A phenylalanine in a loop, with two more on the strand leading up to it, gives this target site its character: a greasy, aromatic surface fringed with charged side chains. The target is a DUF4468 domain-containing protein from Flavobacterium magnum, and the binder is a 77-residue minibinder.

Target sequence: MNFSCSPVKQIEKKISTIDKQIKNKPFRMSFNFDDQLETKMFENENGITKMNIEVMFHRPFVIGKFQIYFENDISFFIAEKVEGDYTANSNDKKYHVSEDNKIYINNWETFDVKVVGSDRSYLDKTGYMKLIDNALKDITESEKK

Starting binder sequence: MEIILRVIGDADDFIREVRENGFEATLIEETDDYREYRLRYEGDAGLSAEELAAILSRARREARDEGPKGRAVARVQ

This is the structural model for those sequences.
């Protein structure tokens, strides 16, 4: 059985290739001031290659920063940083959230992943789908007409 | 490098911060639904798209929250 690279190393090579390709390339970005969602979207002739999404979550109030890489419009890697300090409204207790995860996605449909950082990803598959869909809607609906 | 910024809703504070961060912003189209600006960065012309995006992100963070403000979309051409 021959195996050219581990899945992680194969994914990291694709990341590096995309980062080189998008350097000095056109981009689209959106700012949704109502939902506090910021998206940078990079594309090539074959579709979306990378999204950078920054969002303020509520309950708790934390900022999430996501770098999502795509191949054939399917996500294969997510880097996420989630950070915030907040005081719970009901009891004045202070909470601190700090996560820095790399999510290597072997199969998106089954969400077969390896997480480096915390024990699990900050969001589940549905959470990432919603994040990506909202980011896409902000760009496409704002460019309508 | 040229950036076209479309703004939907009330984003005057954002446009002010875009200008304060070094962009010349010229209104090129206005309809009932949106305004469009051409942005040109007045600093070093060697900035990458990623660096320009970072400057726009800084302008967004510097704009104050004043309730719902709508949306903005930028294209680099």
């Amino acid at each position: 059985m021959n195996f050219s690279c581990s899945p992680v190393k194969q994914i990291e090579k694709k990341i590096s290739t995309i980062d080189k390709q998008i350097k000095n390339k056109p981009f689209r970005m959106s700012f949704n001031f109502d939902d506090q969602l910021e998206t940078k979207m990079f594309e090539n002739e074959n579709g979306i290659t990378k999204m950078n999404i920054e969002v303020m979550f509520h309950r708790p109030f934390v900022i999430g920063k996501f770098q999502i890489y795509f191949e054939n419009d399917i996500s294969f890697f997510i880097a996420e940083k989630v950070e915030g300090d907040y005081t719970a409204n009901s009891n004045d207790k202070k909470y601190h959230v700090s996560e820095d995860n790399k999510i290597y996605i072997n199969n998106w449909e089954t969400f077969d992943v390896k997480v480096v950082g915390s024990d699990r990803s900050y969001l589940d598959k549905t959470g990432y789908m919603k994040l990506i869909d909202n980011a896409l809607k902000d760009i496409t609906e704002s460019e309508k007409k | 490098m040229e950036i076209i910024l479309r703004v939907i809703g009330d984003a005057d504070d954002f446009i002010r911060e875009v200008r304060e961060n070094g962009f010349e912003a010229t209104l090129i189209e206005e309809t009932d639904d949106y305004r469009e600006y051409r942005l040109r960065y007045e600093g070093d012309a060697g900035l990458s798209a990623e660096e320009l995006a970072a400057i726009l992100s800084r302008a967004r963070r510097e704009a104050r929250d004043e309730g719902p403000k709508g949306r903005a979309v930028a294209r680099v051409q």

The loop residue is the target's Phe33; its neighbors on the strand are Phe27 and Phe31. In the starting design, the binder's last strand ran along this target strand, with backbone hydrogen bonds from Ala72, Ala74 and Val76. The binder's second helix laid Ala49, Ala53, Leu56 and Arg60 over the phenylalanines. Around them lay target acids, Glu38 and Glu54 on strands and Asp138 and Glu141 on a helix, along with the basic Lys40.

Structures and binding changes alike were computed by a prediction model, not measured. Each design below was compared with the template, the best design so far.

## R60I

Model output for R60I: strongly impaired binding to the target. The template remained the starting design.

Arg60, on the binder's second helix, had packed on the target's Phe31 and Phe33 while forming salt bridges with Glu38 and Glu54. Ile60 kept the packing on both phenylalanines but could not form the salt bridges. Arg61 next door picked up a salt bridge with Glu38, and Arg64 packed on Phe33, while Phe14 lost its packing on Phe31. The likely reason for the large drop is that a purely nonpolar side chain left the polar side of this spot unsatisfied.

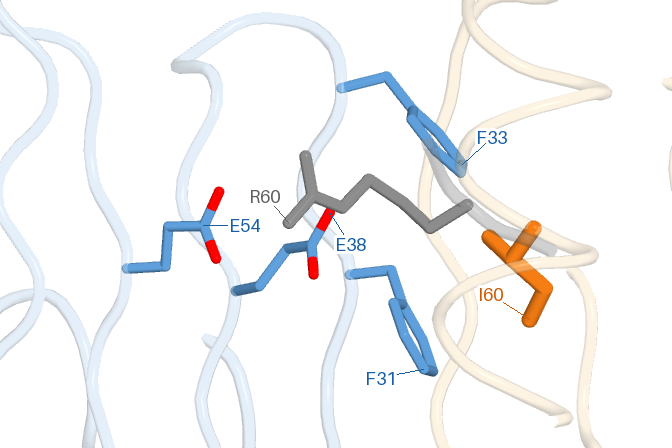
Close-up of R60I with the target's Phe31, Phe33, Glu38 and Glu54; the old side chain is gray, the new one orange and the target's residues blue. Only one of the repeated predictions is pictured each time, with dashes for its possible hydrogen bonds; the text counts only contacts that most of the models share.

## R6Y

Introducing R6Y into the binder was predicted to lower its affinity for the target. The starting design stayed as the template.

Arg6 sits on the binder's first strand, where its side chain had hydrogen-bonded to the backbone of Ser142 and Lys144 near the end of the target. Tyr6 lost both bonds and made only slight contact with Ser142. Tyrosine is aromatic and carries a polar group, but in this model it did not replace what the longer, charged arginine had supplied, which probably accounts for the loss.

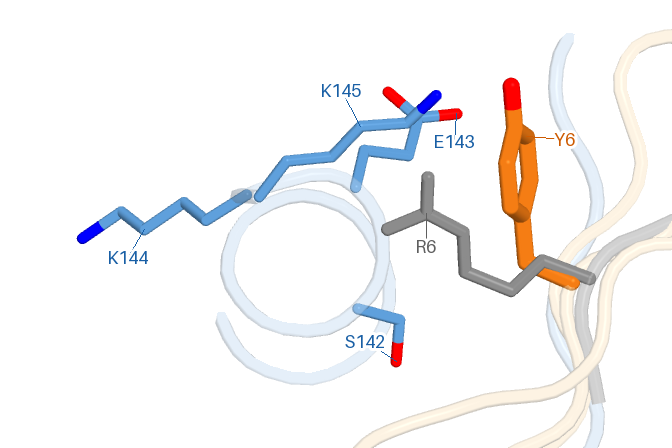
Close-up of R6Y with the target's Ser142, Glu143, Lys144 and Lys145.

## R61K

R61K was predicted to make binding no different. The template did not change.

Arg61, on the second helix, had only brushed the target's Glu54. Lys61 formed a salt bridge with that glutamate, a contact that might have been expected to help. The new lysine also sat close to the binder's own Lys65, however, and two positive charges repel. That repulsion may have offset the new attraction.

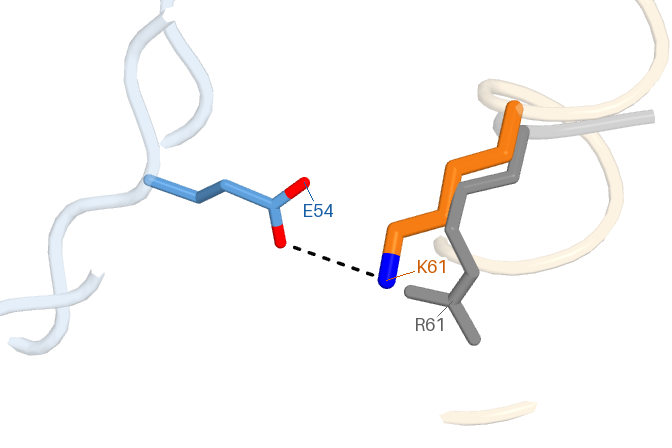
Close-up of R61K with the target's Glu54.

## R75L

R75L was predicted to render the binder neither more nor less potent at binding the target. The starting design was still the template.

Arg75 lies on the binder's last strand, and its side chain had packed on the target's Arg28. Leu75 made only light contact with Phe27 and Arg28. Packing one arginine against another brings like charges together, so the original contact was perhaps worth little, and losing most of it cost nothing noticeable.

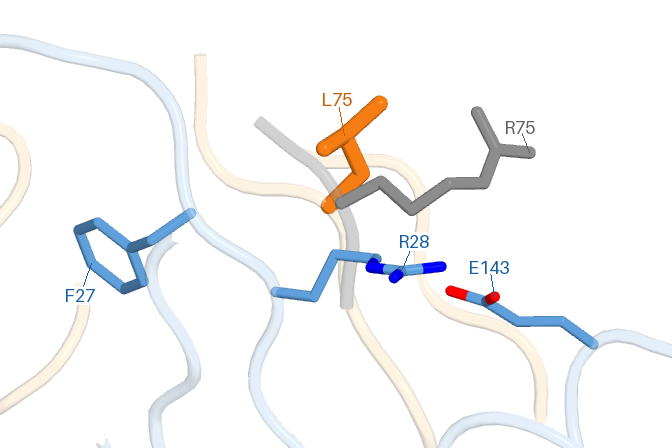
Close-up of R75L with the target's Phe27, Arg28 and Glu143.

## E50D

Model output for E50D: improved binding to the target. This design became the new template, so Asp50 was carried forward.

Glu50, on the second helix, had made no steady contact with the target. Asp50 has the same negative charge on a side chain one carbon shorter, and it formed a salt bridge with the target's Lys40. Elsewhere, the binder's Tyr34 came to pack on Lys145. The new pairing of opposite charges is the simplest explanation for the gain, though the shift at Tyr34 may also have contributed.

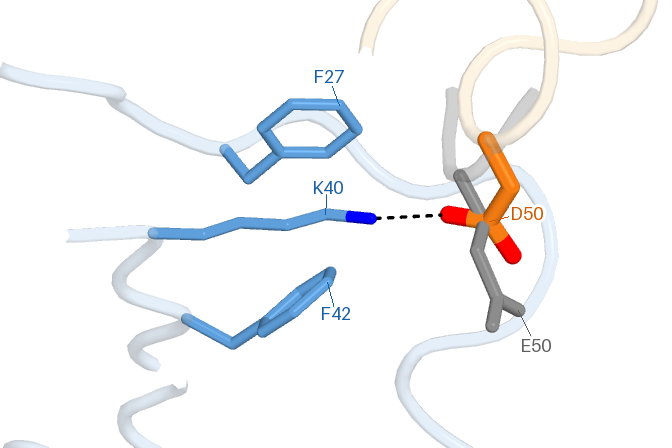
Close-up of E50D with the target's Phe27, Lys40 and Phe42.

## R71K

Introducing R71K into the binder was predicted to keep its affinity for the target. The template remained the E50D design.

Arg71, on the last strand, had packed on the target's Asn32, formed a salt bridge with Glu141 and hydrogen-bonded to Ser142. Lys71 kept the packing and the bridge to Glu141, and exchanged the hydrogen bond for a second salt bridge, with Asp138. Arg64 also packed on Gln36. Both side chains are long and positive, which suits this acidic patch, and the contacts lost and gained seem to have roughly balanced.

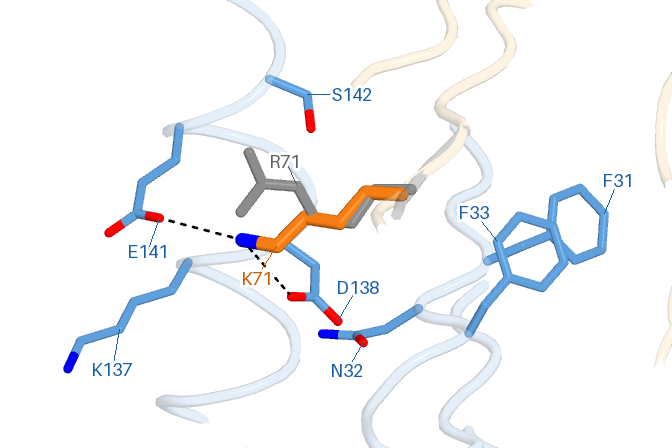
Close-up of R71K with the target's Phe31, Asn32, Phe33, Lys137, Asp138, Glu141 and Ser142.

## R60K

R60K was predicted to make binding far weaker. The E50D design stayed as the template.

This mutation returned to the second-helix position over the phenylalanines. In the current template, Arg60 packed on the target's Phe31, Phe33 and Glu38 and held salt bridges with Glu38 and Glu54. Lys60 still packed on both phenylalanines, but neither salt bridge survived, even though lysine is also positive. As with isoleucine, packing on the rings remained while the polar contacts vanished, and this shared loss is the likeliest cause of the large drop.

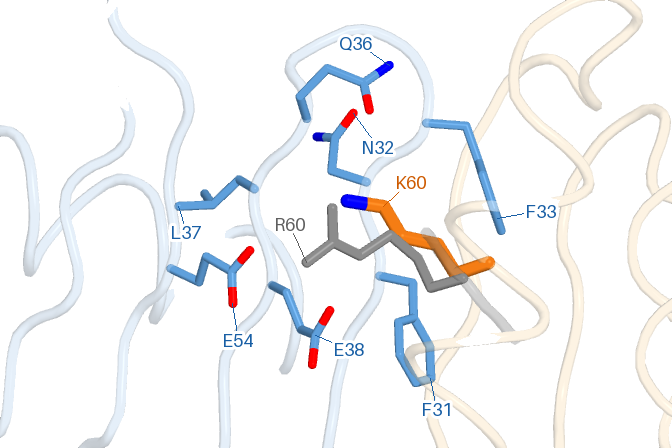
Close-up of R60K with the target's Phe31, Asn32, Phe33, Gln36, Leu37, Glu38 and Glu54.

## P68G

P68G was predicted to render the binder less potent at binding the target. The template was unchanged.

Pro68, in the loop before the binder's last strand, had packed on the target's Phe33. Gly68, which has no side chain, hardly touched it. Nearby, Ala63 and Arg64 moved into contact with Phe33, and Arg64 also packed on Gln36, but these additions did not make up the difference. The loss of nonpolar surface against Phe33 is a probable reason. Glycine is also more flexible than proline, so a looser loop could have played a part.

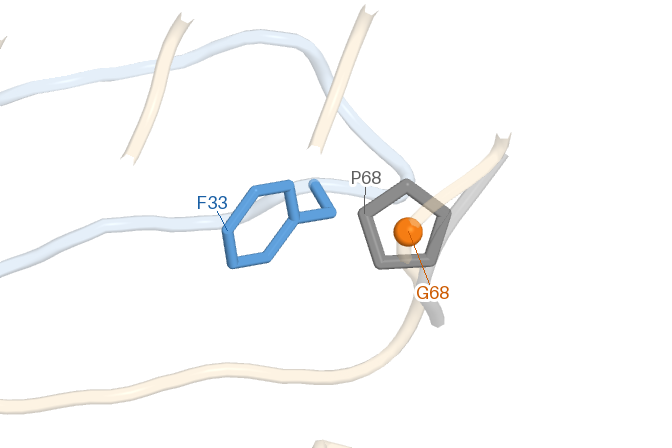
Close-up of P68G with the target's Phe33.

## K69R

Model output for K69R: unaltered binding to the target. The E50D design was still the template.

Lys69 follows Pro68 in the same loop and touched the target's Phe33 and Asp34 only lightly. Arg69 did the same. Elsewhere, Arg64 gained a hydrogen bond to Gln36 and Tyr34 lost its packing on Lys145. Swapping one positive side chain for another left the local contacts as slight as before, in keeping with the flat result.

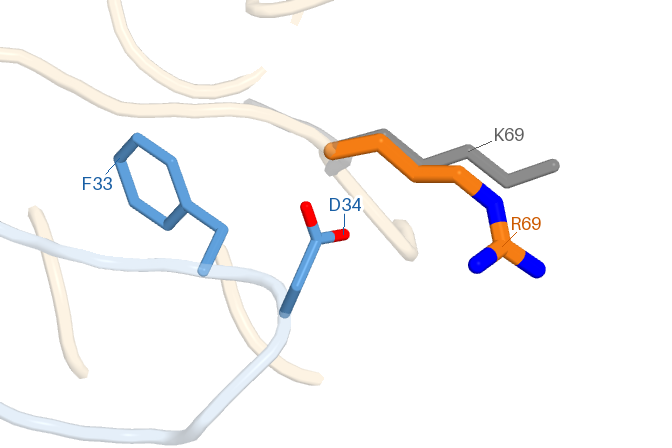
Close-up of K69R with the target's Phe33 and Asp34.

## R60Y

Introducing R60Y into the binder was predicted to raise its affinity for the target. This design became the new template, carrying Tyr60 alongside Asp50.

Arg60 had combined packing on the target's Phe31, Phe33 and Glu38 with salt bridges to Glu38 and Glu54. Tyr60 gave up the bridges but kept all of that packing, extended it to Asn32, and hydrogen-bonded through its side chain to the backbone of Asn32 and Leu37. Ala63 also packed on Phe33 and Arg64 on Gln36, while Tyr34 lost its contact with Lys145 and Arg71 lost its packing on Asn32 and its bridge to Glu141.

Tyrosine pairs an aromatic ring, well suited to phenylalanine neighbors, with a polar group. Isoleucine and lysine had kept the packing without any lasting polar contact; tyrosine supplied both, which probably explains why it alone surpassed arginine here.

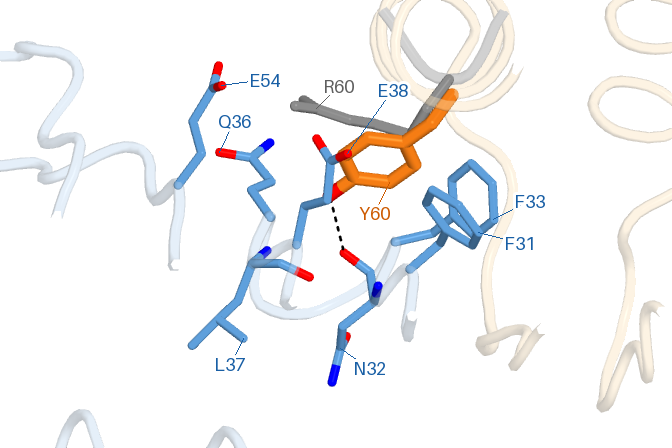
Close-up of R60Y with the target's Phe31, Asn32, Phe33, Gln36, Leu37, Glu38 and Glu54.

## D65A

D65A was predicted to make binding no different. The template remained the design with Asp50 and Tyr60.

Asp65 sits on the second helix but made no steady contact with the target, and neither did Ala65. Removing a negative charge here altered nothing at the interface, so an unchanged prediction is unsurprising.

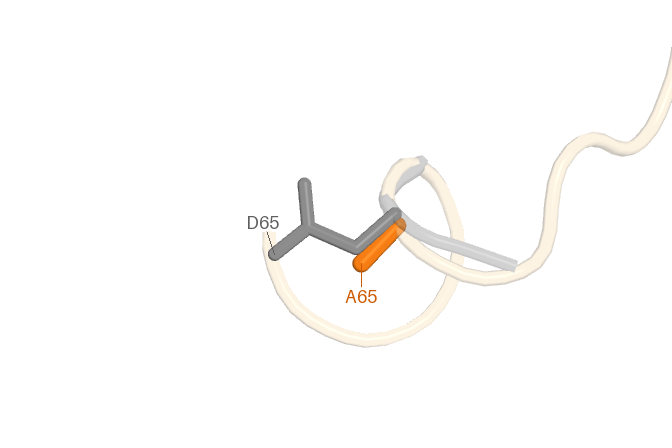
Close-up of D65A, with no target residue close enough to be drawn.

## S48T

S48T was predicted to render the binder neither more nor less potent at binding the target. The template stayed the same.

Ser48 lies in the loop leading into the second helix, without a steady target contact. Thr48 added one methyl group and kept the hydroxyl, but still did not reach the target. A small change away from the interface would be expected to have little effect.

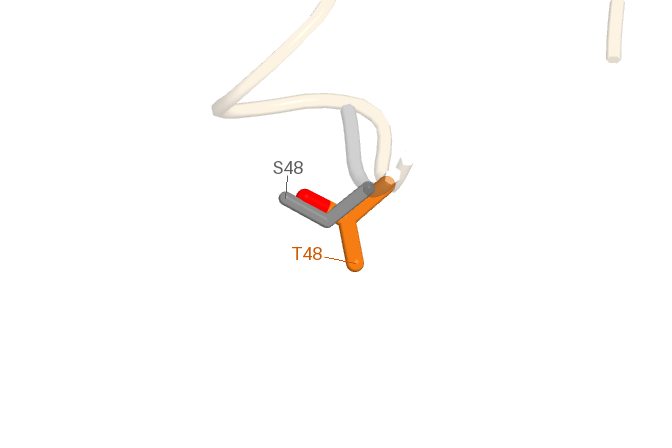
Close-up of S48T, with no target residue close enough to be drawn.

## K69H

Model output for K69H: unaltered binding to the target. The template was kept.

At this loop position, Lys69 had lightly touched the target's Phe33 and Asp34. His69 formed a hydrogen bond to Asp34, yet the prediction did not move. The contacts alone do not explain why the added bond brought no benefit. Together with K69R, the result suggests a position that tolerates several polar side chains.

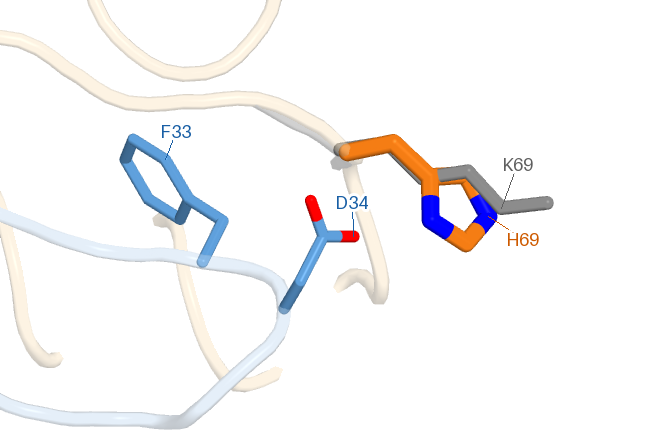
Close-up of K69H with the target's Phe33 and Asp34.

## D13E

Introducing D13E into the binder was predicted to keep its affinity for the target. The template did not change.

Asp13, on the first helix, had no steady contact with the target, and the longer Glu13 made none either. The negative charge was preserved. Arg64, on the other helix, came to pack on the target's Met56, but that distant shift brought no predicted gain.

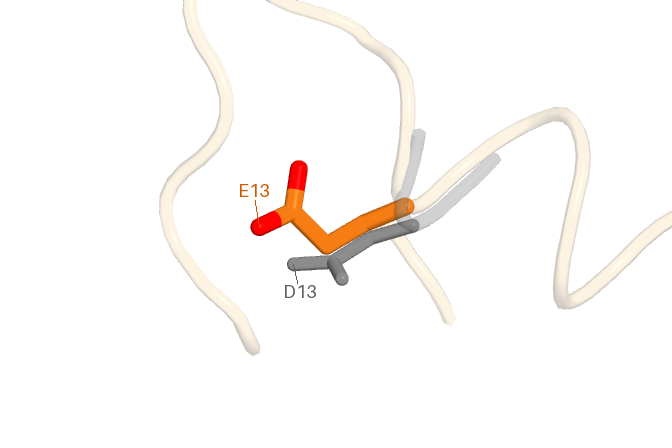
Close-up of D13E, with no target residue close enough to be drawn.

## A49Q

A49Q was predicted to make binding no different. The template still carried Ala49.

Ala49, near the start of the second helix, had packed on the target's Phe27. Gln49 kept that contact, added packing on Asn24, and hydrogen-bonded through its side chain to the backbone of Lys25. This looks like a richer set of contacts, and nothing in them shows why binding was not predicted to improve. One possibility is that holding a long, flexible side chain in place cost about as much as it gained.

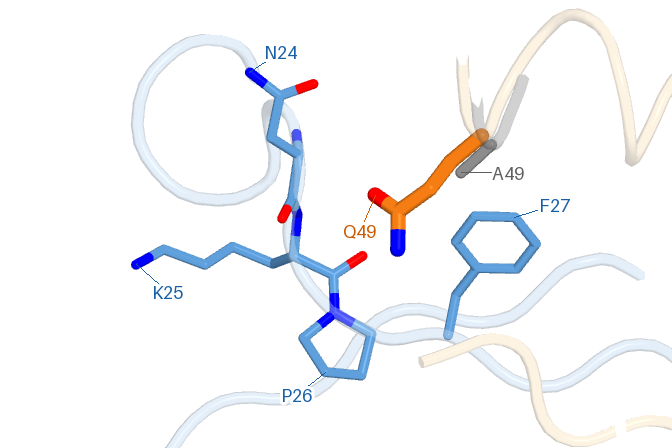
Close-up of A49Q with the target's Asn24, Lys25, Pro26 and Phe27.

## D33H

D33H was predicted to render the binder neither more nor less potent at binding the target. The template was retained.

The binder's Asp33, in a loop, had no steady contact with the target. His33 only grazed Lys145. So slight a contact, and with a positively charged residue, probably had little to offer.

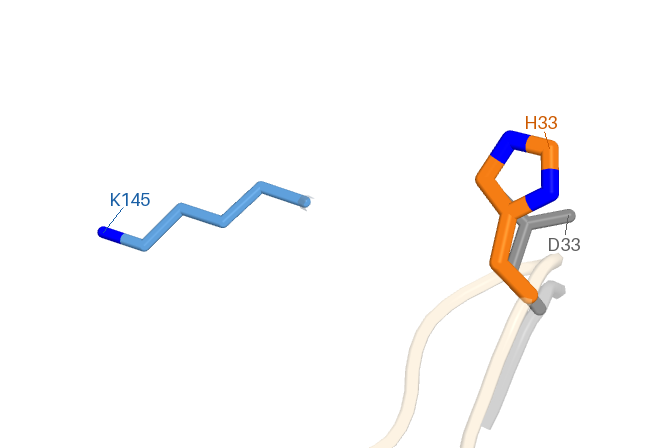
Close-up of D33H with the target's Lys145.

## R75K

Model output for R75K: unaltered binding to the target. The template kept Arg75.

On the last strand, Arg75 had packed on the target's Arg28, and Lys75 did likewise. Charge and contact were both preserved. Since leucine, with neither the charge nor the full contact, had also left the prediction flat, this side chain appears to matter little.

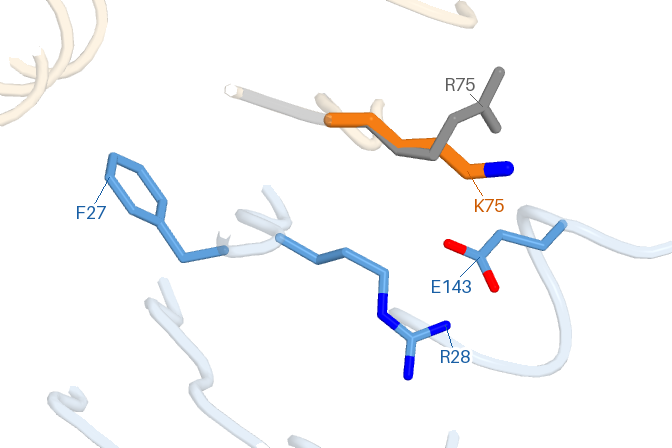
Close-up of R75K with the target's Phe27, Arg28 and Glu143.

## The best design

The best design overall was the one carrying E50D and R60Y, and it was predicted to bind far better than the starting design. Whether it binds in reality is unknown.

Final binder sequence: MEIILRVIGDADDFIREVRENGFEATLIEETDDYREYRLRYEGDAGLSADELAAILSRAYREARDEGPKGRAVARVQ

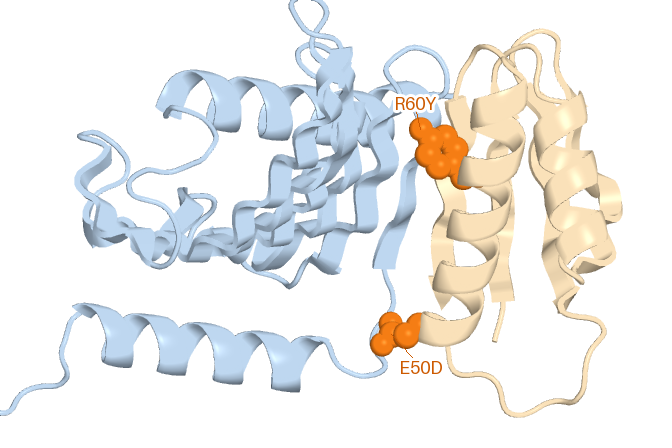
The whole final complex, with the target in pale blue, the binder in pale orange, and the side chains that differ from the start as orange spheres.

## What this target wants from a binder

The predictions favor a binder that covers the target's Phe27, Phe31 and Phe33 and also satisfies the polar groups around them. Position 60 showed this most clearly. It calls for a side chain that packs on Phe31 and Phe33 and makes polar contacts too: tyrosine did best, arginine came next, and isoleucine and lysine, which only packed, were far worse.

At position 50, a short acidic side chain was favored, probably because it paired with Lys40, although Tyr34 shifted at the same time. Position 6 favored arginine, which reached the backbone near the target's end, over tyrosine. Position 68 favored proline against Phe33, and glycine is best avoided there.

Position 71 accepted either arginine or lysine beside the acidic patch; other types were not tried. Positions 69 and 75 tolerated every change tested, so they offer room for other design needs. The backbone pairing of the last strand and the packing of Phe14, Ala53 and Leu56 persisted into the final design, but no mutation tested them directly.

Finally, an added contact is not a promised gain. K69H, A49Q and R61K each made new contacts without any predicted benefit, so a new contact is best weighed against what it replaces and what it sits beside.